# Antibody Fv replacements against a zebra mussel Apple domain-containing protein

A phenylalanine on a strand, next to a loop bearing histidine and isoleucine, marked the site examined on the Apple domain-containing protein of Dreissena polymorpha. All structures and binding effects described here were computed, and none was tested experimentally.

Target sequence: MVSMFIRSGVLALLCMAHAATQEQFVFKHVIALSGFRCDASAKSVGVVRSKLMCAGACKRDVGCKAFFHDVTSGECFTYGTVPTSIAGCSVRHGAFFKKPG

Starting Fv: VH: QVQLVQSGGGVVQPRRSLRLSCAASGFTFSRYYMHWVRQAPGKGLEWVAVIFGYDGYTYYADSVKGRFTVSRDNSKNTLYLQMNSLRAEDTSVYYCAREIEGTDSSGNPYRAIDTWGQGTLVTVSS VL: QPVLTQPPSASGSPGQRVTISCSGSSSNIGIEQVNWYQQLPGTAPKLLIYSNNKRPSGVPDRFSGSKSGTSASLAISGLQSEDEAVYYCAAVDNSDDDYVVFGGGTKLTVL

Here is the predicted structure of the unmutated complex.
Amino acid sequence: MVSMFIRSGVLALLCMAHAATQEQFVFKHVIALSGFRCDASAKSVGVVRSKLMCAGACKRDVGCKAFFHDVTSGECFTYGTVPTSIAGCSVRHGAFFKKPG
Amino acid sequence: QVQLVQSGGGVVQPRRSLRLSCAASGFTFSRYYMHWVRQAPGKGLEWVAVIFGYDGYTYYADSVKGRFTVSRDNSKNTLYLQMNSLRAEDTSVYYCAREIEGTDSSGNPYRAIDTWGQGTLVTVSS
Amino acid sequence: QPVLTQPPSASGSPGQRVTISCSGSSSNIGIEQVNWYQQLPGTAPKLLIYSNNKRPSGVPDRFSGSKSGTSASLAISGLQSEDEAVYYCAAVDNSDDDYVVFGGGTKLTVL
Repeated sequence: MVSMFIRSGVLALLCMAHAATQEQFVFKHVIALSGFRCDASAKSVGVVRSKLMCAGACKRDVGCKAFFHDVTSGECFTYGTVPTSIAGCSVRHGAFFKKPG
Repeated sequence: QVQLVQSGGGVVQPRRSLRLSCAASGFTFSRYYMHWVRQAPGKGLEWVAVIFGYDGYTYYADSVKGRFTVSRDNSKNTLYLQMNSLRAEDTSVYYCAREIEGTDSSGNPYRAIDTWGQGTLVTVSS
Repeated sequence: QPVLTQPPSASGSPGQRVTISCSGSSSNIGIEQVNWYQQLPGTAPKLLIYSNNKRPSGVPDRFSGSKSGTSASLAISGLQSEDEAVYYCAAVDNSDDDYVVFGGGTKLTVL
């Protein structure tokens, strides 16, 4: 009985944690800006291991609208305003993502 | 020397499938965006799809969404286009192409398709 | 219909100067760079001009490009018979439809 009760509670927490993790990556890829790190409004968050971690940094910042993750350096940049073009951006190997809507 | 060598074209009936291949050499394939661009006989160029080199993200023209799938195998330096539910209007020469991103001599960022394969004819006819 | 508009044909005599126009919109040429491609008969396209007005290595300086507002132009001076080809303008489009948009192409005839 204790085993079933513990399993039931732990399973519910694991399912909730798993579902929350999967639902947190809702950013849209911005093809026109990918391959470039745009300089205007960029905020460096430092080096992170994955684009998922960079997305997390953007989610935790209420003013963040977009992020860029450099796949070579691992640097994460967040943006309060989504750039409109690559003008004033620097070539980087990475992908640009924005919040939906 | 940068090269893109294509294969896999031919004549196929409507609603059938075909896979095109594009073998790359002379550059670090995994770092470059790759495109498919098509040209119907006697017509202009039409962009079809792009795949990113570093995360494999893909994007498609509306005319092929849900029917075509672009993919890459970085271990073989090969780009693919899987074409399903083929229609007569898909009849075209299909080009694979490499995109570069850079900074020009005036300090401006740019992107361009700089290298094209030789083209592969796909004919969809009854 | 192509997103970028080009005249379907152009012509000139050897040694003359020819221009080919390309008209776009604020979502493409207005805010993005213009590239030009040359397609000789029976061959794949070749990059001719990038970043509005830059020439790749091996492209003669008689080919030049310019951009103003939402329009672009390719100029070919000292026209030669081997310039007979179809010329396409291209740009990234920042709308939700296509990533790269091409002009309809201009068939250049050398008289």

Residues were numbered sequentially along each chain, without an antibody numbering scheme. Each candidate was built on and compared with the current lead, initially the starting Fv.

## Heavy-chain Tyr33 to Leu

With heavy-chain Tyr33 to Leu, predicted affinity fell. This CDR-H1 tyrosine had rested against target Ser34 and hydrogen-bonded to the backbone of Ser34 and Gly35. Leucine, shorter and lacking a hydroxyl, kept no stable contact, which probably explained the loss.

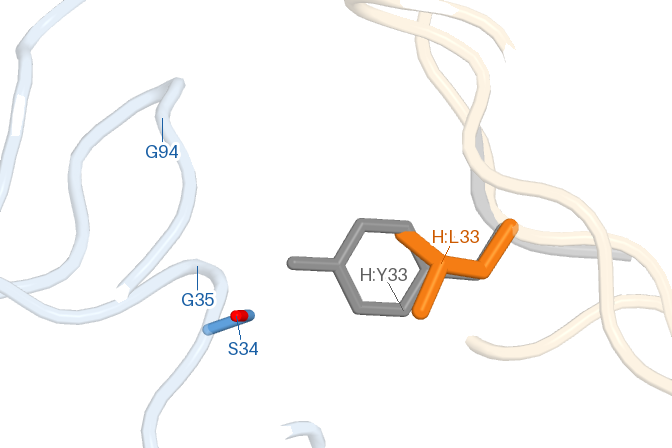
Heavy-chain Tyr33 to Leu near target Ser34, Gly35 and Gly94, with the old side chain gray, the new one orange and target residues blue. Here and below, any dashes link polar atoms that lie close in one sampled model; the description keeps to bonds found in a majority of the models.

## Light-chain Tyr99 to Thr

Once light-chain Tyr99 to Thr was introduced, binding was expected to decrease sharply. The CDR-L3 tyrosine had lain against target Ile31, and the variant could not be placed reliably. Threonine was plausibly too small to cover that hydrophobic side chain.

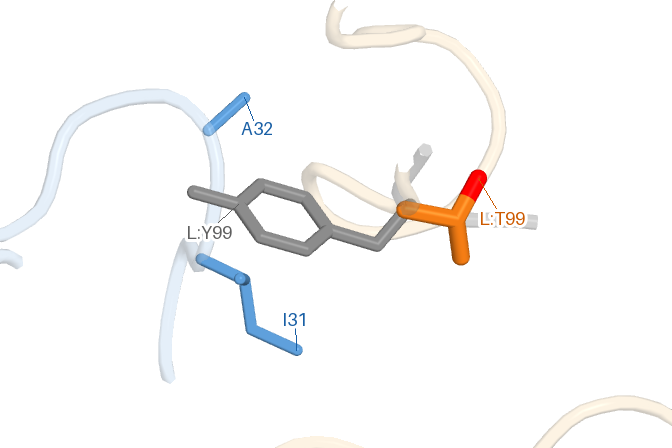
Light-chain Tyr99 to Thr, overlaid on the earlier pose, near target Ile31 and Ala32.

## Heavy-chain Tyr54 to Asn and light-chain Ile31 to Val

The modelled effect of heavy-chain Tyr54 to Asn with light-chain Ile31 to Val was a large reduction in binding. Tyr54 in CDR-H2 had contacted target Val71, Gly94 and Ala95 and hydrogen-bonded to the Gly94 backbone, whereas the CDR-L1 isoleucine only grazed target Thr84 and Ser85. No dependable pose emerged. Loss of the ring seemed the likelier cause, although neither replacement was isolated.

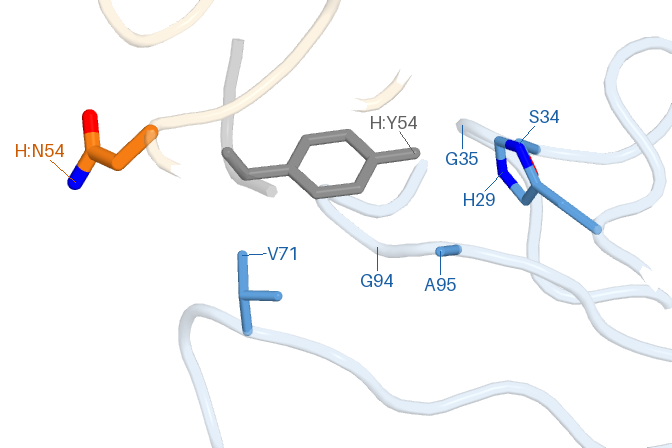
Heavy-chain Tyr54 to Asn, overlaid on the earlier pose, near target Val71, Gly94 and Ala95.

## Heavy-chain Tyr33 to Val and Pro109 to Asn

When the heavy chain carried Tyr33 to Val and Pro109 to Asn, predicted affinity dropped. The binding geometry became uncertain. Valine, like leucine, could not supply the tyrosine's hydrogen bonding, while asparagine put a polar group where the CDR-H3 proline had met target Phe36 and Ile86. Either might have contributed.

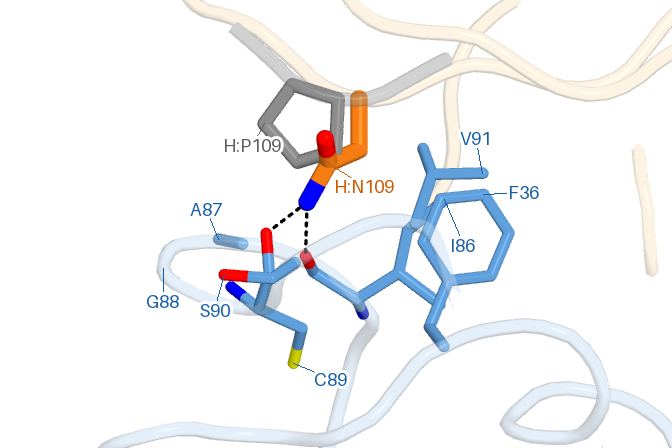
Heavy-chain Pro109 to Asn near target Phe36, Ile86 and Cys89.

## Heavy-chain Tyr59 to Arg

For heavy-chain Tyr59 to Arg, binding was expected to weaken greatly. The CDR-H2 ring had sat against target Ile31, and no reliable complex was obtained without it. A flexible, charged side chain presumably made a poor partner for isoleucine.

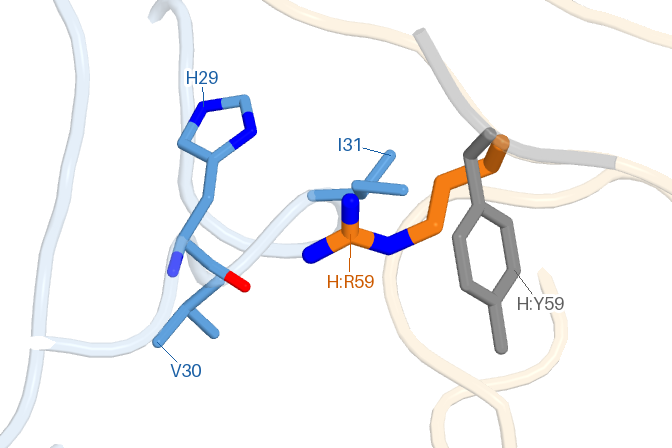
Heavy-chain Tyr59 to Arg, overlaid on the earlier pose, near target His29, Val30 and Ile31.

## Heavy-chain Tyr59 to Lys

The computed effect of heavy-chain Tyr59 to Lys was a steep decline in binding. The pose was again unresolved, suggesting that neither long cation could substitute for a flat ring against target Ile31.

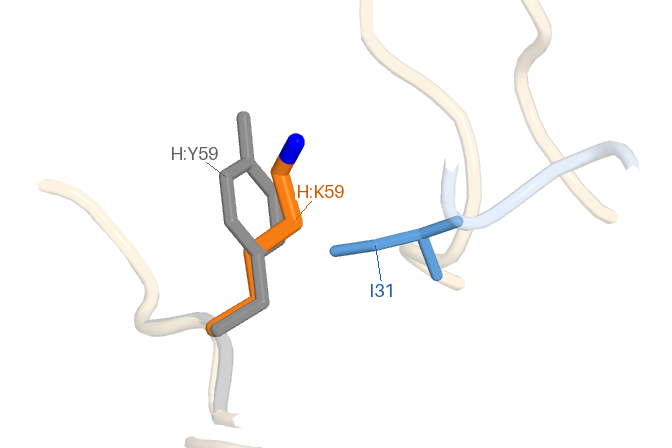
Heavy-chain Tyr59 to Lys, overlaid on the earlier pose, near target Ile31.

## Heavy-chain Thr103 to Arg

With heavy-chain Thr103 to Arg, predicted affinity fell sharply. This CDR-H3 threonine had merely brushed target Val91, so lost contact did not explain why the variant lacked a credible pose. Added bulk or charge may have been responsible.

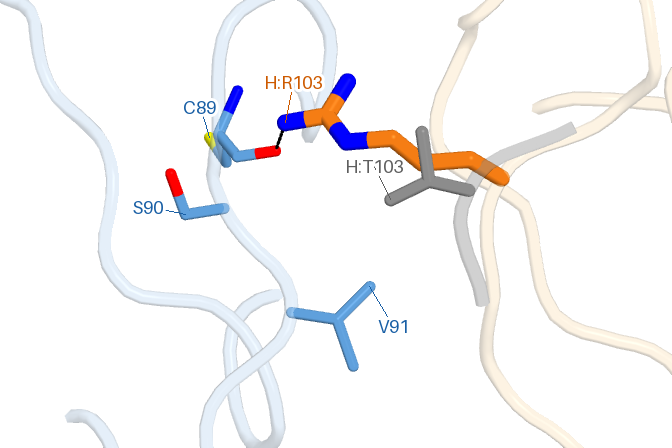
Heavy-chain Thr103 to Arg near target Cys89, Ser90 and Val91.

## Heavy-chain Glu101 to Asp and Tyr110 to Arg

Once heavy-chain Glu101 to Asp and Tyr110 to Arg were combined, binding was expected to decrease markedly. In CDR-H3, Glu101 had leaned on target Phe36, and Tyr110 had lightly touched Phe36 and Ile86. The variant's placement was uncertain. A shorter acid and a new cation may both have suited this nonpolar patch poorly.

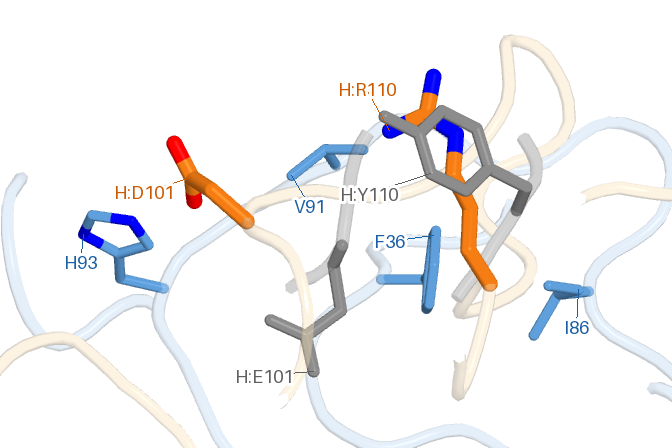
Heavy-chain Glu101 to Asp and Tyr110 to Arg, overlaid on the earlier pose, near target Phe36 and Ile86.

## Heavy-chain Tyr110 to Val and Arg111 to Leu

The modelled effect of heavy-chain Tyr110 to Val with Arg111 to Leu was much weaker binding. Arg111 had contacted target Phe36 and hydrogen-bonded to the backbone of Ala32 and Ser34, bonds a leucine side chain cannot form. No trustworthy pose resulted, and a contribution from losing Tyr110 could not be excluded.

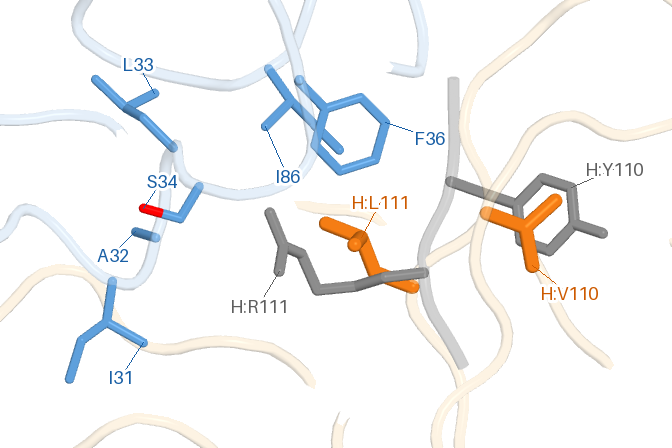
Heavy-chain Tyr110 to Val and Arg111 to Leu, overlaid on the earlier pose, near target Ala32, Ser34, Phe36 and Ile86.

## Heavy-chain Tyr57 to Arg and light-chain Tyr99 to Phe

When the Fv carried heavy-chain Tyr57 to Arg and light-chain Tyr99 to Phe, predicted affinity dropped steeply. The tyrosines had rested on target His29 and Ile31, respectively, and the variant had no well-defined pose. Phenylalanine preserved a ring, while arginine removed one and brought positive charge near target Lys51. Arginine was thus the stronger suspect, though it was not examined alone.

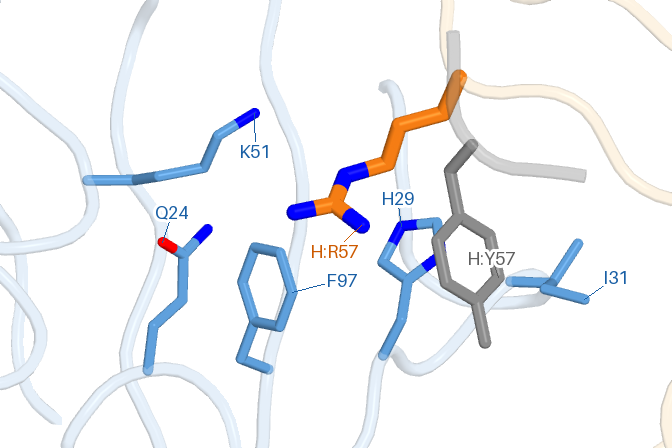
Heavy-chain Tyr57 to Arg near target His29, Lys51 and Phe97.

## Heavy-chain Glu101 to Leu and light-chain Asp98 to Phe

For heavy-chain Glu101 to Leu with light-chain Asp98 to Phe, binding was expected to increase. Leu101 kept the contact with target Phe36 and added Gly35 and Val91. Phe98 in CDR-L3 reached target Ile31 and Ala32, where aspartate had made no lasting contact. Heavy-chain Pro109 also gained target Cys89, while heavy-chain Tyr33 lost its packing against target Ser34.

Exchanging acids for hydrophobic side chains probably suited these nonpolar surfaces, but the credit could not be divided. This candidate became the current lead.

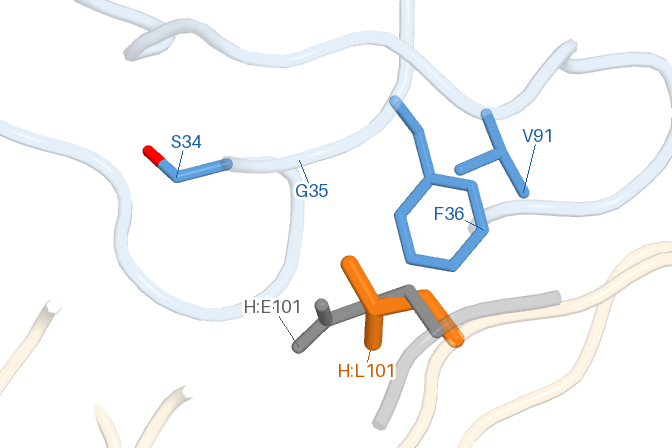
Heavy-chain Glu101 to Leu near target Gly35, Phe36 and Val91.

## Heavy-chain Phe52 to Glu

The computed effect of heavy-chain Phe52 to Glu was improved binding. This CDR-H2 ring had contacted target His29, Ile31 and Ser34 at the start, but in the current lead it only skimmed target Gly94. Glutamate lay against His29 and hydrogen-bonded to it, and heavy-chain Tyr59 gained a bond to the His29 backbone. A polar partner for histidine apparently outweighed an underused ring, and the replacement was carried forward.

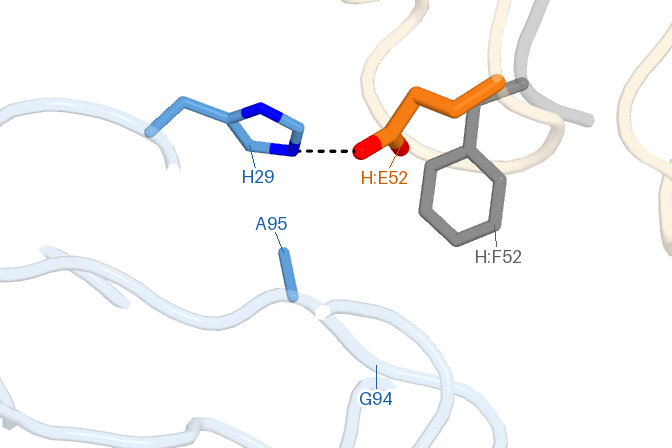
Heavy-chain Phe52 to Glu near target His29, Gly94 and Ala95.

## Heavy-chain Thr58 to Lys and Thr103 to Ser

With heavy-chain Thr58 to Lys and Thr103 to Ser, predicted affinity held roughly steady. Neither residue at CDR-H2 position 58 engaged the target consistently, and serine brushed target Val91 as threonine had. Position 103 therefore seemed to tolerate a small polar residue. Neither replacement was retained.

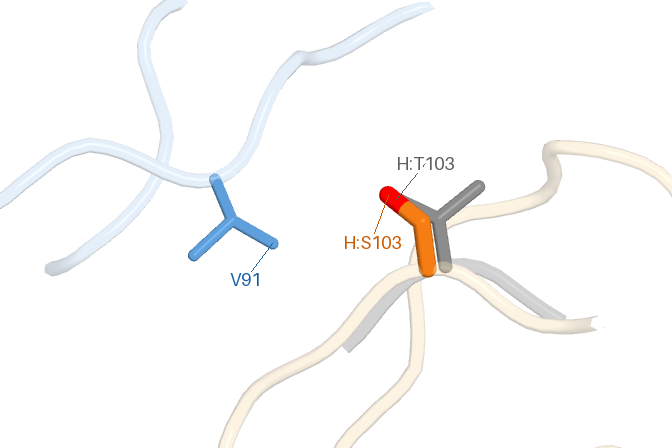
Heavy-chain Thr103 to Ser near target Val91.

## Heavy-chain Tyr57 to Glu

Once heavy-chain Tyr57 to Glu was introduced, binding was expected to decrease greatly. In the current lead, this CDR-H2 tyrosine contacted target His29 and Phe97 and hydrogen-bonded to Lys51. Glutamate kept only the His29 contact, and heavy-chain Tyr59 lost a hydrogen bond to that histidine. Together with the arginine candidate, this suggested a need for the tyrosine ring rather than either charge.

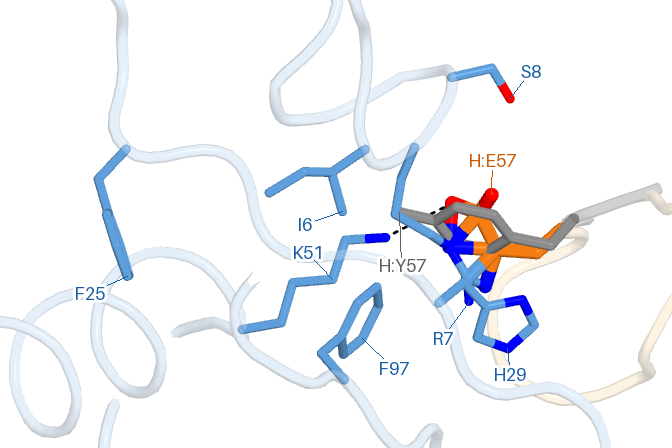
Heavy-chain Tyr57 to Glu near target His29, Lys51 and Phe97.

## Heavy-chain Gly53 to Asp and Asp55 to Glu

The modelled effect of heavy-chain Gly53 to Asp with Asp55 to Glu, both in CDR-H2, was stronger binding. Asp53 hydrogen-bonded through its backbone to target His93, where glycine had made no persistent contact. The longer Glu55 preserved the salt bridge to target Lys51 and also packed against it. Heavy-chain Arg31 gained a hydrogen bond to target His93, and heavy-chain Tyr54 gained contact with target Ala95 and Phe97, although heavy-chain Leu101 lost target Val91.

The loop seemingly fitted more closely, but neither replacement could be credited alone. Both were carried forward.

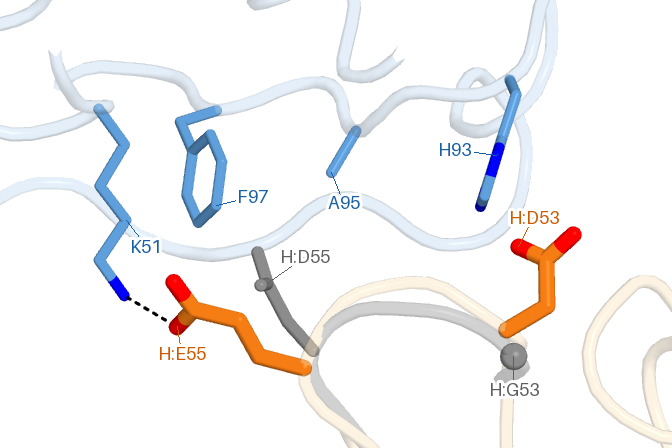
Heavy-chain Gly53 to Asp and Asp55 to Glu near target Lys51, His93, Ala95 and Phe97.

## Final design

The last candidate was the best overall, with a confidently modelled interface and far better predicted binding than the starting Fv. It carried heavy-chain Phe52 to Glu, Gly53 to Asp, Asp55 to Glu and Glu101 to Leu, plus light-chain Asp98 to Phe. Phe98 was no longer among the main contacts, leaving its role uncertain.

Final Fv: VH: QVQLVQSGGGVVQPRRSLRLSCAASGFTFSRYYMHWVRQAPGKGLEWVAVIEDYEGYTYYADSVKGRFTVSRDNSKNTLYLQMNSLRAEDTSVYYCAREILGTDSSGNPYRAIDTWGQGTLVTVSS VL: QPVLTQPPSASGSPGQRVTISCSGSSSNIGIEQVNWYQQLPGTAPKLLIYSNNKRPSGVPDRFSGSKSGTSASLAISGLQSEDEAVYYCAAVDNSDDFYVVFGGGTKLTVL

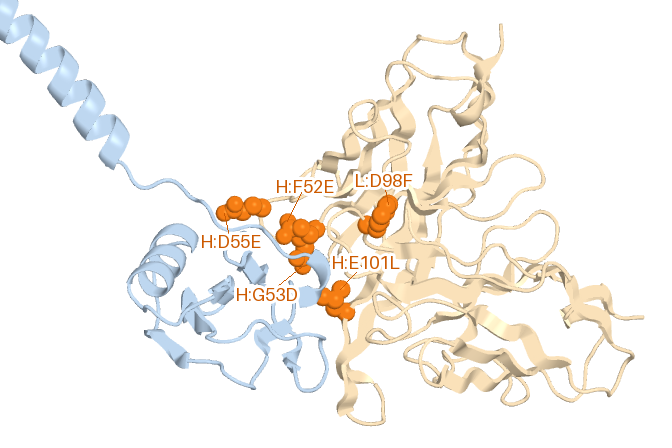
The final complex, with the target pale blue, the binder pale orange and side chains differing from the start as orange spheres.

## What the predictions favored

The predictions favored nonpolar cover for target Ile31, notably from heavy-chain Tyr59 and light-chain Tyr99, and for target Phe36, from heavy-chain Leu101 and Pro109. Heavy-chain Tyr54 and Tyr57 supplied rings around target Lys51 and Phe97. The backbone of target Ser34 and Ala32 called for hydrogen-bonding side chains, provided by heavy-chain Tyr33 and Arg111.

Polar partners were favored at specific points: heavy-chain Glu52 for target His29, heavy-chain Glu55 for target Lys51, and heavy-chain Arg31 and the Asp53 backbone for target His93. Light-chain Asp96 also formed a salt bridge with target Lys28, though it was never varied.

The predictions argued against shrinking the interface tyrosines, exchanging them for charged residues, or placing arginine at heavy-chain position 103. Acids appeared useful where they met a histidine or lysine without displacing a well-packed ring.